# Antibody substitutions at a helical surface of Tom20

A lysine stands out at this site on the fungal mitochondrial import receptor subunit Tom20 (from leotiomyceta): the starting antibody Fv meets it with a salt bridge, side-chain packing and backbone hydrogen bonds. All structures and outcomes here are computed predictions, and no binding has been measured.

Target sequence: MSQVAKGEALCADGSSNVDAALAFYKALKVYPQPKDLIAIYDRTVPKDVIEILAEMIALDSSLKLGSAASDAGMDSQNVE

Starting antibody: VH: QVQLKQSDAELVKPGASVKISCKASGYTSTFSITHWVKQKPEQGLDWIGYISQYSGVAKYNEKFKDKVTLTADKSSSTASMHLNSLTSEDSAVYFCKRLESEDEYWGQGTTLTVSS VL: DILMTQSHKFMSTSVGDRVSITCKASQDISDSVAWYQQKPGRSPKVLIYSASTRYTGVPDRFTGSGSGTDFTLTISNVQSEDLTDYFCQQGYSYPFTFGVGTKLELK

Co-folded model of the target and the binder:
Amino acid sequence: MSQVAKGEALCADGSSNVDAALAFYKALKVYPQPKDLIAIYDRTVPKDVIEILAEMIALDSSLKLGSAASDAGMDSQNVE
Amino acid sequence: QVQLKQSDAELVKPGASVKISCKASGYTSTFSITHWVKQKPEQGLDWIGYISQYSGVAKYNEKFKDKVTLTADKSSSTASMHLNSLTSEDSAVYFCKRLESEDEYWGQGTTLTVSS
Amino acid sequence: DILMTQSHKFMSTSVGDRVSITCKASQDISDSVAWYQQKPGRSPKVLIYSASTRYTGVPDRFTGSGSGTDFTLTISNVQSEDLTDYFCQQGYSYPFTFGVGTKLELK
């Protein structure tokens, strides 16, 4: 939960989209229902940060997000 | 289902300050965000900024950073926008918009008239 | 800032027709476009998000398409209640920005 607030602060600051995405990613790794959190991020976080987060998710085989990430607009569908 | 109720229309003099409130009723998510939008008929829509109902973090459009202060009260599920040093350029309809995980809700709008 | 350009401020159509409203972004914004409808004296209502995803309860005659810089809202079988204002908005990066709108009116 504290990582969500950190991600929001880093988004607002605007100094590093990578650091914002990393904070959101860390929250996702420990959240009990990661698919629900992704749905929230998709509606509330700007797309340029979401694109970085989506790359972090795509590289992490420990996250089994499947269709939820695609439905929430995490753009793994555009990765070739 | 969430409903957003904004405070009533205001008629104010130049140089004054005003506070526009936006109260949510119904179920709201933990991580909801309130956006604020300014509408003038001939200039369209301007995004003012947002405030997180969860963290209290606010982000401002640079155009409004010296004009606007955003606050959020978790206990009353209310977001507020304070506008200072009002001029005729601030006359507009102001909307709050609340983003939830599955839905987007808009307040009814608050008309601000700054008489010269 | 990302400029969202709606090249036609007004468009004329007839009930039953098909009309397409366009929006162009000043840079690649992926699919991060929402389309809004606004009737006089009312708040905006979201129709489409993520360029092509129809919001729950929005009639099938509203279709969004495009990616990158060029986006289109298509209204098939135009109804009389559709003769109002339409705005695009990008959610790609701050500050979020809107097109100036396109007013759809009776031919």

HC and LC mark the antibody's heavy and light chains. Numbering is sequential along each chain and follows no antibody scheme. The parent is the best design so far, from which each new design is made.

## LC Y94N

Should the LC Y94N design bind the target worse than its parent? Yes, it is predicted to bind worse. LC Tyr94, in CDR-L3, lies against target Pro46, a common pairing of aromatic and proline rings. With asparagine, the complex cannot be modelled reliably, so the loss of that ring contact is only a likely explanation. Tyrosine stays.

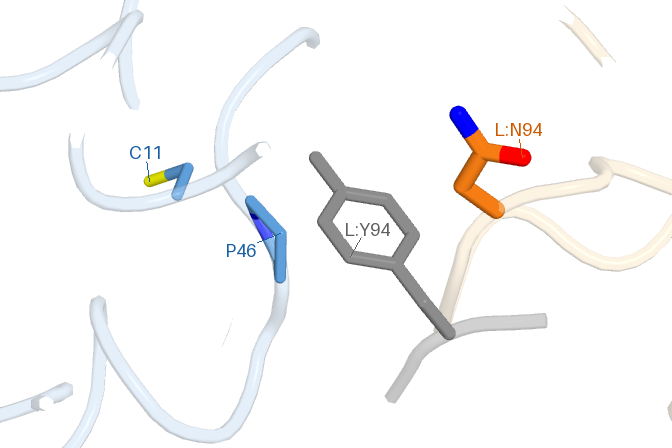
LC Y94N beside target Cys11 and Pro46, with the old side chain gray, the new one orange and the target's residues blue. Each close-up shows one of several predicted models, with close polar atoms joined by dashes; a bond that most other predictions lack is treated as absent in the text.

## HC E102L

Is HC E102L expected to let the antibody engage the target more strongly? No, less strongly. HC Glu102, in CDR-H3, only grazes target Arg43, and the leucine design has no dependable bound structure. A hydrophobic side chain may be poorly suited to this charged neighborhood. The parent is kept.

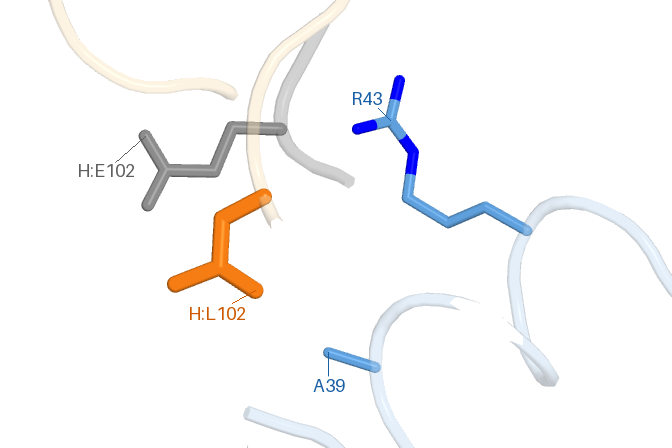
HC E102L with target Ala39 and Arg43.

## HC E102S

Does the HC E102S design hold the target more tightly? Seemingly yes, its predicted grip improves. In place of glutamate's glancing contact, HC Ser102 makes a backbone hydrogen bond with target Arg43, although HC Leu99 loses its packing against target Thr44.

Serine outperforms both glutamate and leucine, which suggests that a small polar residue lets the loop settle against the target helix. An opposite charge near an arginine need not be the best choice when the two hardly meet. This design becomes the parent.

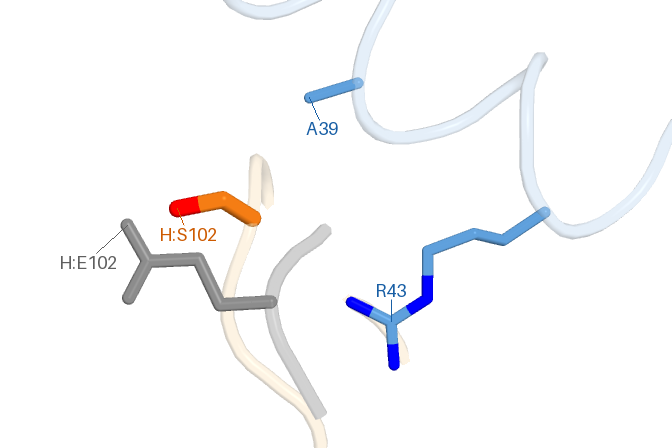
HC E102S near target Ala39 and Arg43.

## HC L99T

Is predicted binding diminished in the HC L99T design? Yes, greatly. In the parent, HC Leu99 of CDR-H3 rests against target Arg43, whose long side chain offers packing surface as well as charge. Threonine is shorter, more polar and branched next to the backbone, so it may fill this space poorly. No trustworthy model of the complex is available to confirm this, and leucine stays.

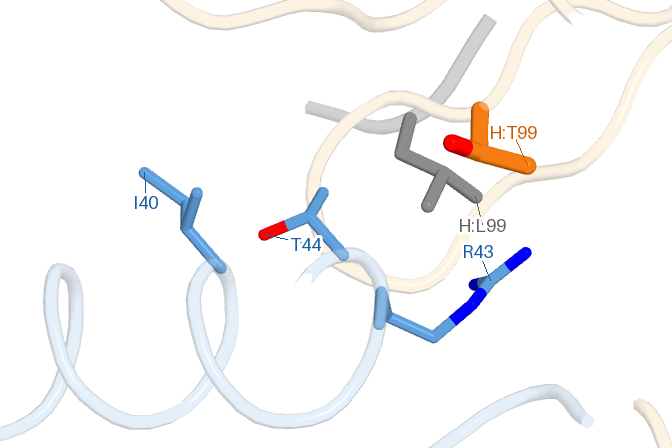
HC L99T with target Ile40, Arg43 and Thr44.

## LC Y94W

Should LC Y94W leave the antibody binding worse than the parent? Yes, the prediction is worse. LC Tyr94 now touches target Cys11 and Pro46 and hydrogen-bonds to the backbone of target Thr44. Tryptophan remains aromatic but is bulkier and lacks the hydroxyl. Either difference could matter, but the bound arrangement is too uncertain to tell. The substitution is dropped.

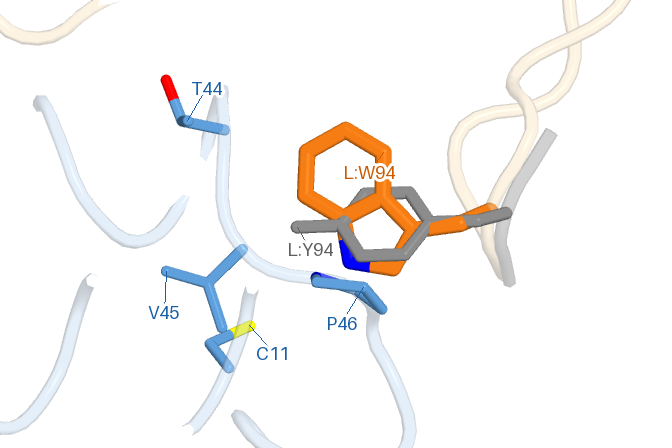
LC Y94W among target Cys11, Thr44, Val45 and Pro46.

## LC Y49I

Will LC Y49I let the antibody engage the target more strongly? Yes, much more strongly, according to the prediction. This framework position packs against target Arg43 as either tyrosine or isoleucine, and the contacts that change lie elsewhere. LC Tyr36 gains a hydrogen bond to that arginine, while HC Lys97 brings a potentially repulsive positive charge near it. The backbone hydrogen bonds from HC Ser102 to target Arg43 and from LC Gly91 to target Lys47 disappear, as does the contact of LC Phe96 with target Pro46.

The smaller side chain may let the arginine sit better between the two chains, but these mixed changes do not explain so large a gain. This design becomes the parent.

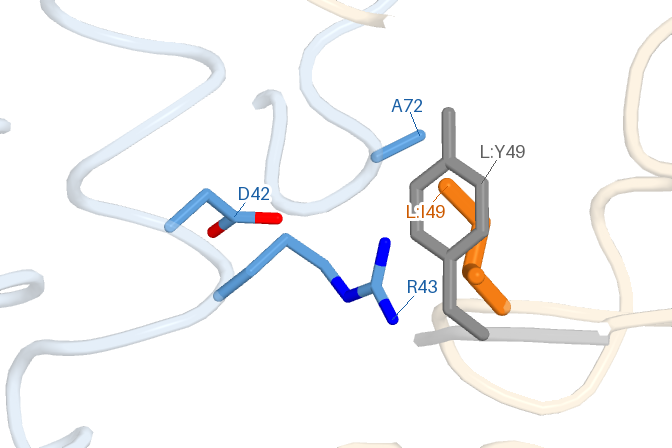
LC Y49I with target Asp42, Arg43 and Ala72.

## HC S101H

Does the HC S101H design hold on to the target more tightly? Seemingly not; its computed grip stays similar. HC Ser101, in CDR-H3, touches and hydrogen-bonds to target Asp36, which histidine only brushes. Meanwhile, HC Ser102 picks up a hydrogen bond to the same aspartate and HC Leu99 reaches target Ile40, so the neighbors appear to compensate. The parent is unchanged.

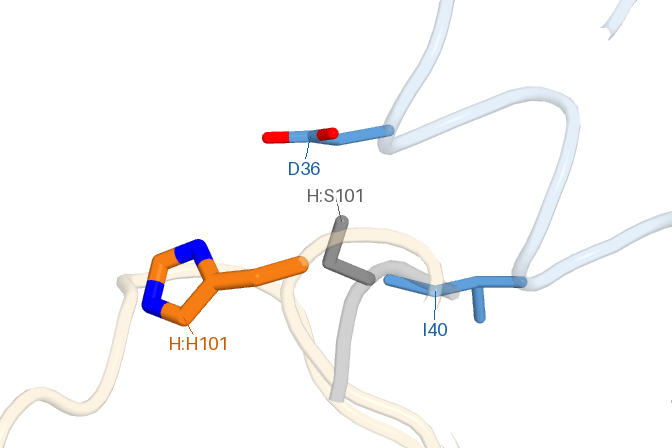
HC S101H beside target Asp36 and Ile40.

## HC Y54T

Does HC Y54T diminish binding to the target? Yes, predicted binding falls. HC Tyr54, in CDR-H2, covers target Met1, Val4 and Ala5 and hydrogen-bonds to the methionine's backbone. Threonine keeps only the packing against Met1. HC Phe31 gains contacts with target Glu8, Ile40 and Tyr41, but these apparently cannot replace a broad ring over the start of the target's first helix. Tyrosine stays.

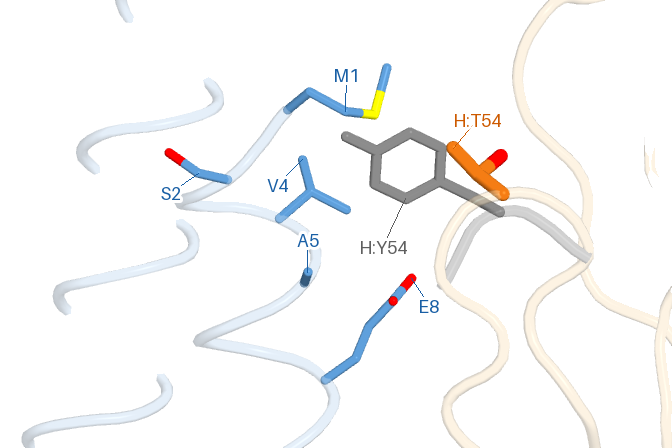
HC Y54T with target Met1, Ser2, Val4, Ala5 and Glu8.

## HC I33Y

Should the HC I33Y design bind worse than the parent? No, it is expected to bind better. HC Ile33, in CDR-H1, sits against target Ile40, Tyr41 and Thr44. Tyrosine keeps the Ile40 and Thr44 contacts and extends to target Glu8, both packing against it and forming a hydrogen bond.

Elsewhere, HC Phe31 and HC Ser101 gain contact with target Ile40, and LC Ser30 with target Lys47. HC His35 and HC Tyr50 let go of target Thr44, at the cost of the histidine's hydrogen bond. A ring with a polar tip seems to suit this boundary between hydrophobic and acidic surface, and the substitution is carried forward.

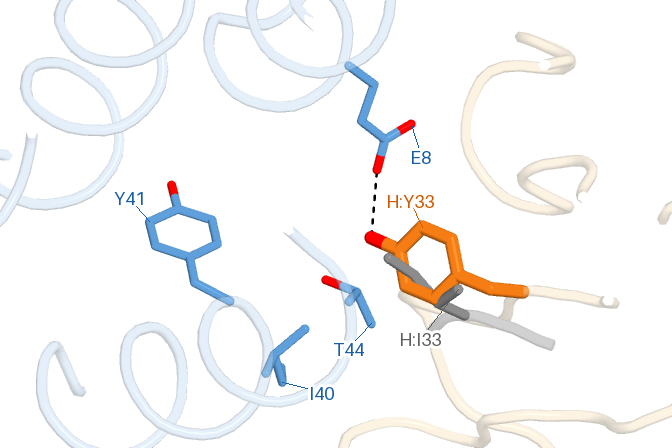
HC I33Y among target Glu8, Ile40, Tyr41 and Thr44.

## LC S50V

Will LC S50V strengthen engagement of the target? No, modelled engagement is far weaker. LC Ser50, in CDR-L2, just skims target Asp42. Valine makes no consistent target contact, and LC Ser30 loses its contact with target Lys47. A branched hydrophobic group may be unwelcome beside an aspartate, though these small changes do not account for the size of the loss. Serine stays.

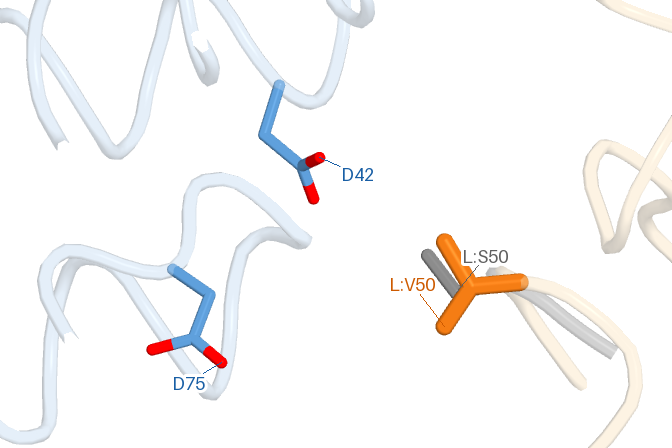
LC S50V with target Asp42 and Asp75.

## LC Y94W on the current parent

Does LC Y94W tighten this parent's hold on the target? Seemingly not; the predicted grip is about the same. Both rings lie against target Cys11 and Pro46, and tryptophan adds a hydrogen bond to the cysteine's backbone.

The same substitution was unfavorable earlier, when LC Tyr94 had a hydrogen bond to target Thr44. That bond is absent in this parent, so there may be less to lose. The effect of a substitution can depend on its background, and here tyrosine is retained.

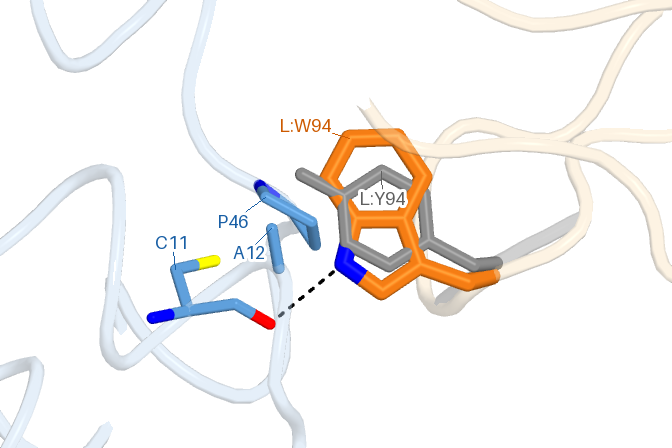
LC Y94W beside target Cys11, Ala12 and Pro46.

## HC F31L

Is binding expected to diminish with HC F31L? Yes, it is. HC Phe31, in CDR-H1, spans a hydrophobic patch formed by target Val4, Tyr31, Leu37 and Ile40. Leucine reaches only Val4 and Ile40. HC Tyr54 also loses contact with target Ala5, and HC Ser101 with target Ile40. Hydrophobic character alone seems insufficient without the ring's breadth, so phenylalanine stays.

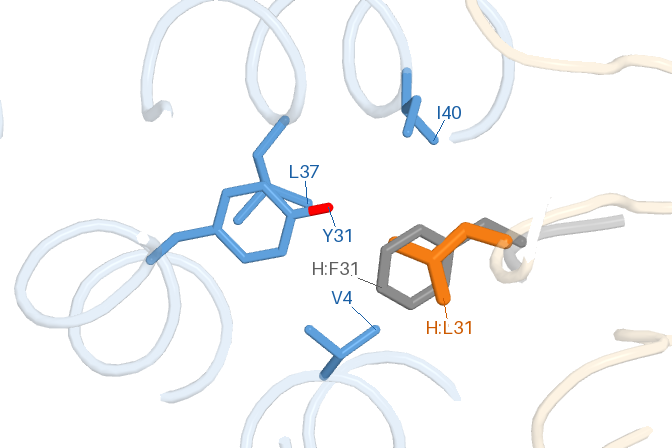
HC F31L with target Val4, Tyr31, Leu37 and Ile40.

## HC Y33F

Should the HC Y33F design be a poorer binder than the parent? Yes, it is predicted to be far poorer. Phenylalanine preserves the packing against target Glu8, Ile40 and Thr44 and adds target Tyr41, but it cannot hydrogen-bond to the glutamate. Contacts also vanish between HC Val57 and target Glu8, HC Ser101 and target Ile40, and LC Ser30 and target Lys47.

Only a hydroxyl has been removed, and isoleucine lacks one too. The bond to target Glu8 is therefore the likeliest source of tyrosine's advantage. The parent is kept.

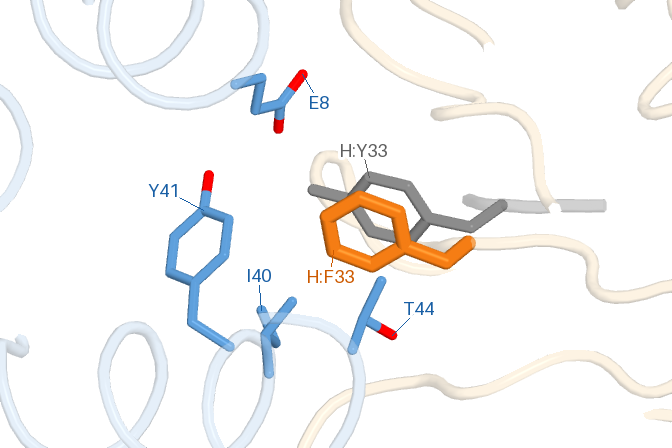
HC Y33F among target Glu8, Ile40, Tyr41 and Thr44.

## LC S30D

Will LC S30D make the antibody engage more strongly? No, about as strongly in the prediction. Serine and aspartate at this CDR-L1 position both touch target Lys47. Aspartate forms no salt bridge with it, however, and lies near the like charge of target Glu51, so attraction and repulsion may cancel. Serine stays.

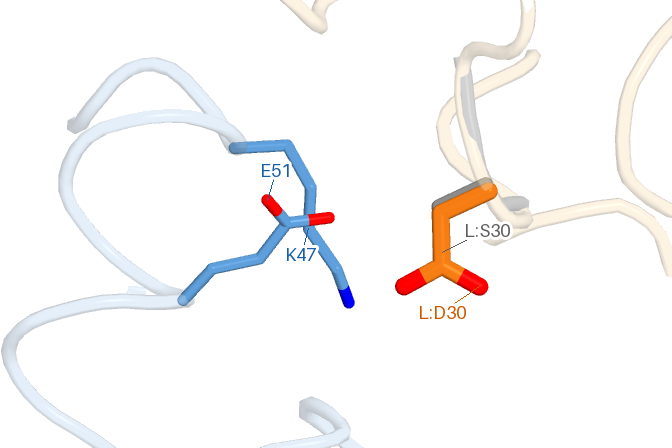
LC S30D with target Lys47 and Glu51.

## HC L99V

Does the HC L99V design grip the target more tightly? Seemingly not; its modelled grip loosens. Valine keeps leucine's contact with target Arg43 and adds target Thr44, while HC Ser101 parts from target Ile40. Valine and threonine are both shorter than leucine and branch closer to the backbone, which suggests that reach or shape matters here. Leucine is retained.

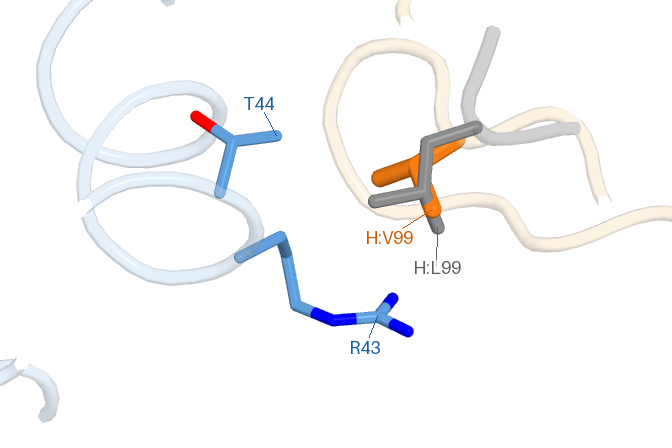
HC L99V beside target Arg43 and Thr44.

## LC F96Y

Is binding diminished in the LC F96Y design? No, it is predicted to be about the same. Either ring at this CDR-L3 position rests on target Pro46, and the added hydroxyl finds no hydrogen-bond partner on the target. The parent stays as it is.

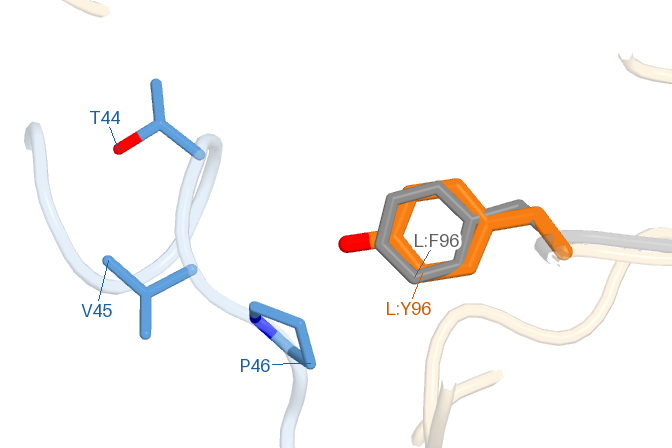
LC F96Y with target Thr44, Val45 and Pro46.

## LC S32Y

Should the LC S32Y design bind worse than the parent? Yes, computed binding is far worse. Tyrosine, like serine, touches target Lys47 from CDR-L1, but neighboring LC Asp31 loses its salt bridge to that lysine. HC Phe31 and HC Ser101 also lose contact with target Ile40.

New contacts with target Thr44, from HC Tyr50, LC Tyr94 and LC Phe96, do not make up the difference. The bulky ring probably shifts how the whole antibody sits, and the substitution is dropped.

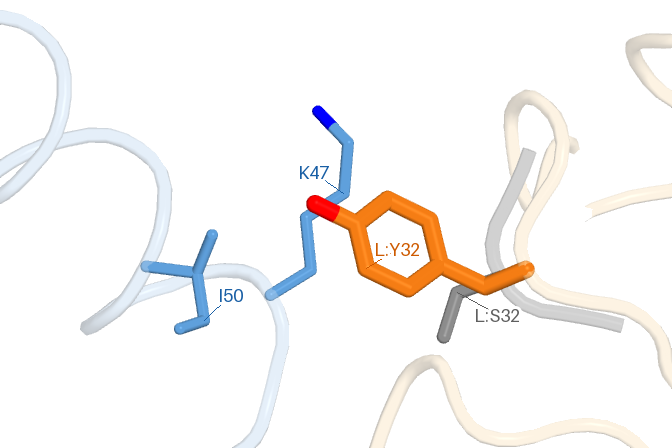
LC S32Y near target Lys47 and Ile50.

## The resulting antibody

The best design overall is HC I33Y + HC E102S + LC Y49I. It is predicted to bind far better than the starting antibody, and its interface is modelled with confidence.

Final sequence: VH: QVQLKQSDAELVKPGASVKISCKASGYTSTFSYTHWVKQKPEQGLDWIGYISQYSGVAKYNEKFKDKVTLTADKSSSTASMHLNSLTSEDSAVYFCKRLESSDEYWGQGTTLTVSS VL: DILMTQSHKFMSTSVGDRVSITCKASQDISDSVAWYQQKPGRSPKVLIISASTRYTGVPDRFTGSGSGTDFTLTISNVQSEDLTDYFCQQGYSYPFTFGVGTKLELK

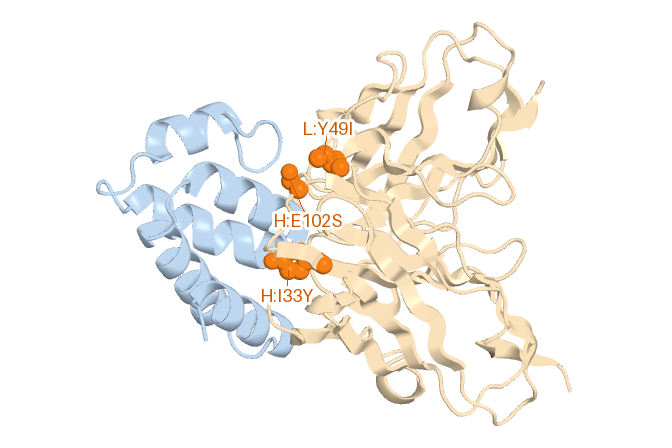
The whole final complex, with the target pale blue, the antibody pale orange and the side chains that differ from the start as orange spheres.

## What this target wants from a binder

Over the hydrophobic surface around target Val4, Ala5, Leu37 and Ile40, the predictions favor broad aromatic side chains, as in HC Phe31 and HC Tyr54. Beside it, they favor hydroxyl groups that reach target Glu8, supplied by HC Tyr33 along with the unvaried HC Ser52 and HC Ser55.

Around target Arg43, the preferred combination is leucine at HC 99, a small polar serine at HC 102 and isoleucine at framework position LC 49, with HC Glu104 providing a salt bridge. Target Pro46 is met by aromatic rings at LC 94 and LC 96, where the final background allows some choice of ring. Target Lys47 is held by the charge of LC Asp31 and the backbones of LC Gly91 and LC Tyr92.

The predictions argue against removing the hydroxyl at HC 33, replacing the rings at HC 31, HC 54 or LC 94 with smaller groups, shortening HC Leu99 or placing leucine at HC 102. They also favor keeping LC Ser32 and LC Ser50 small, even though these residues make only modest contact with the target.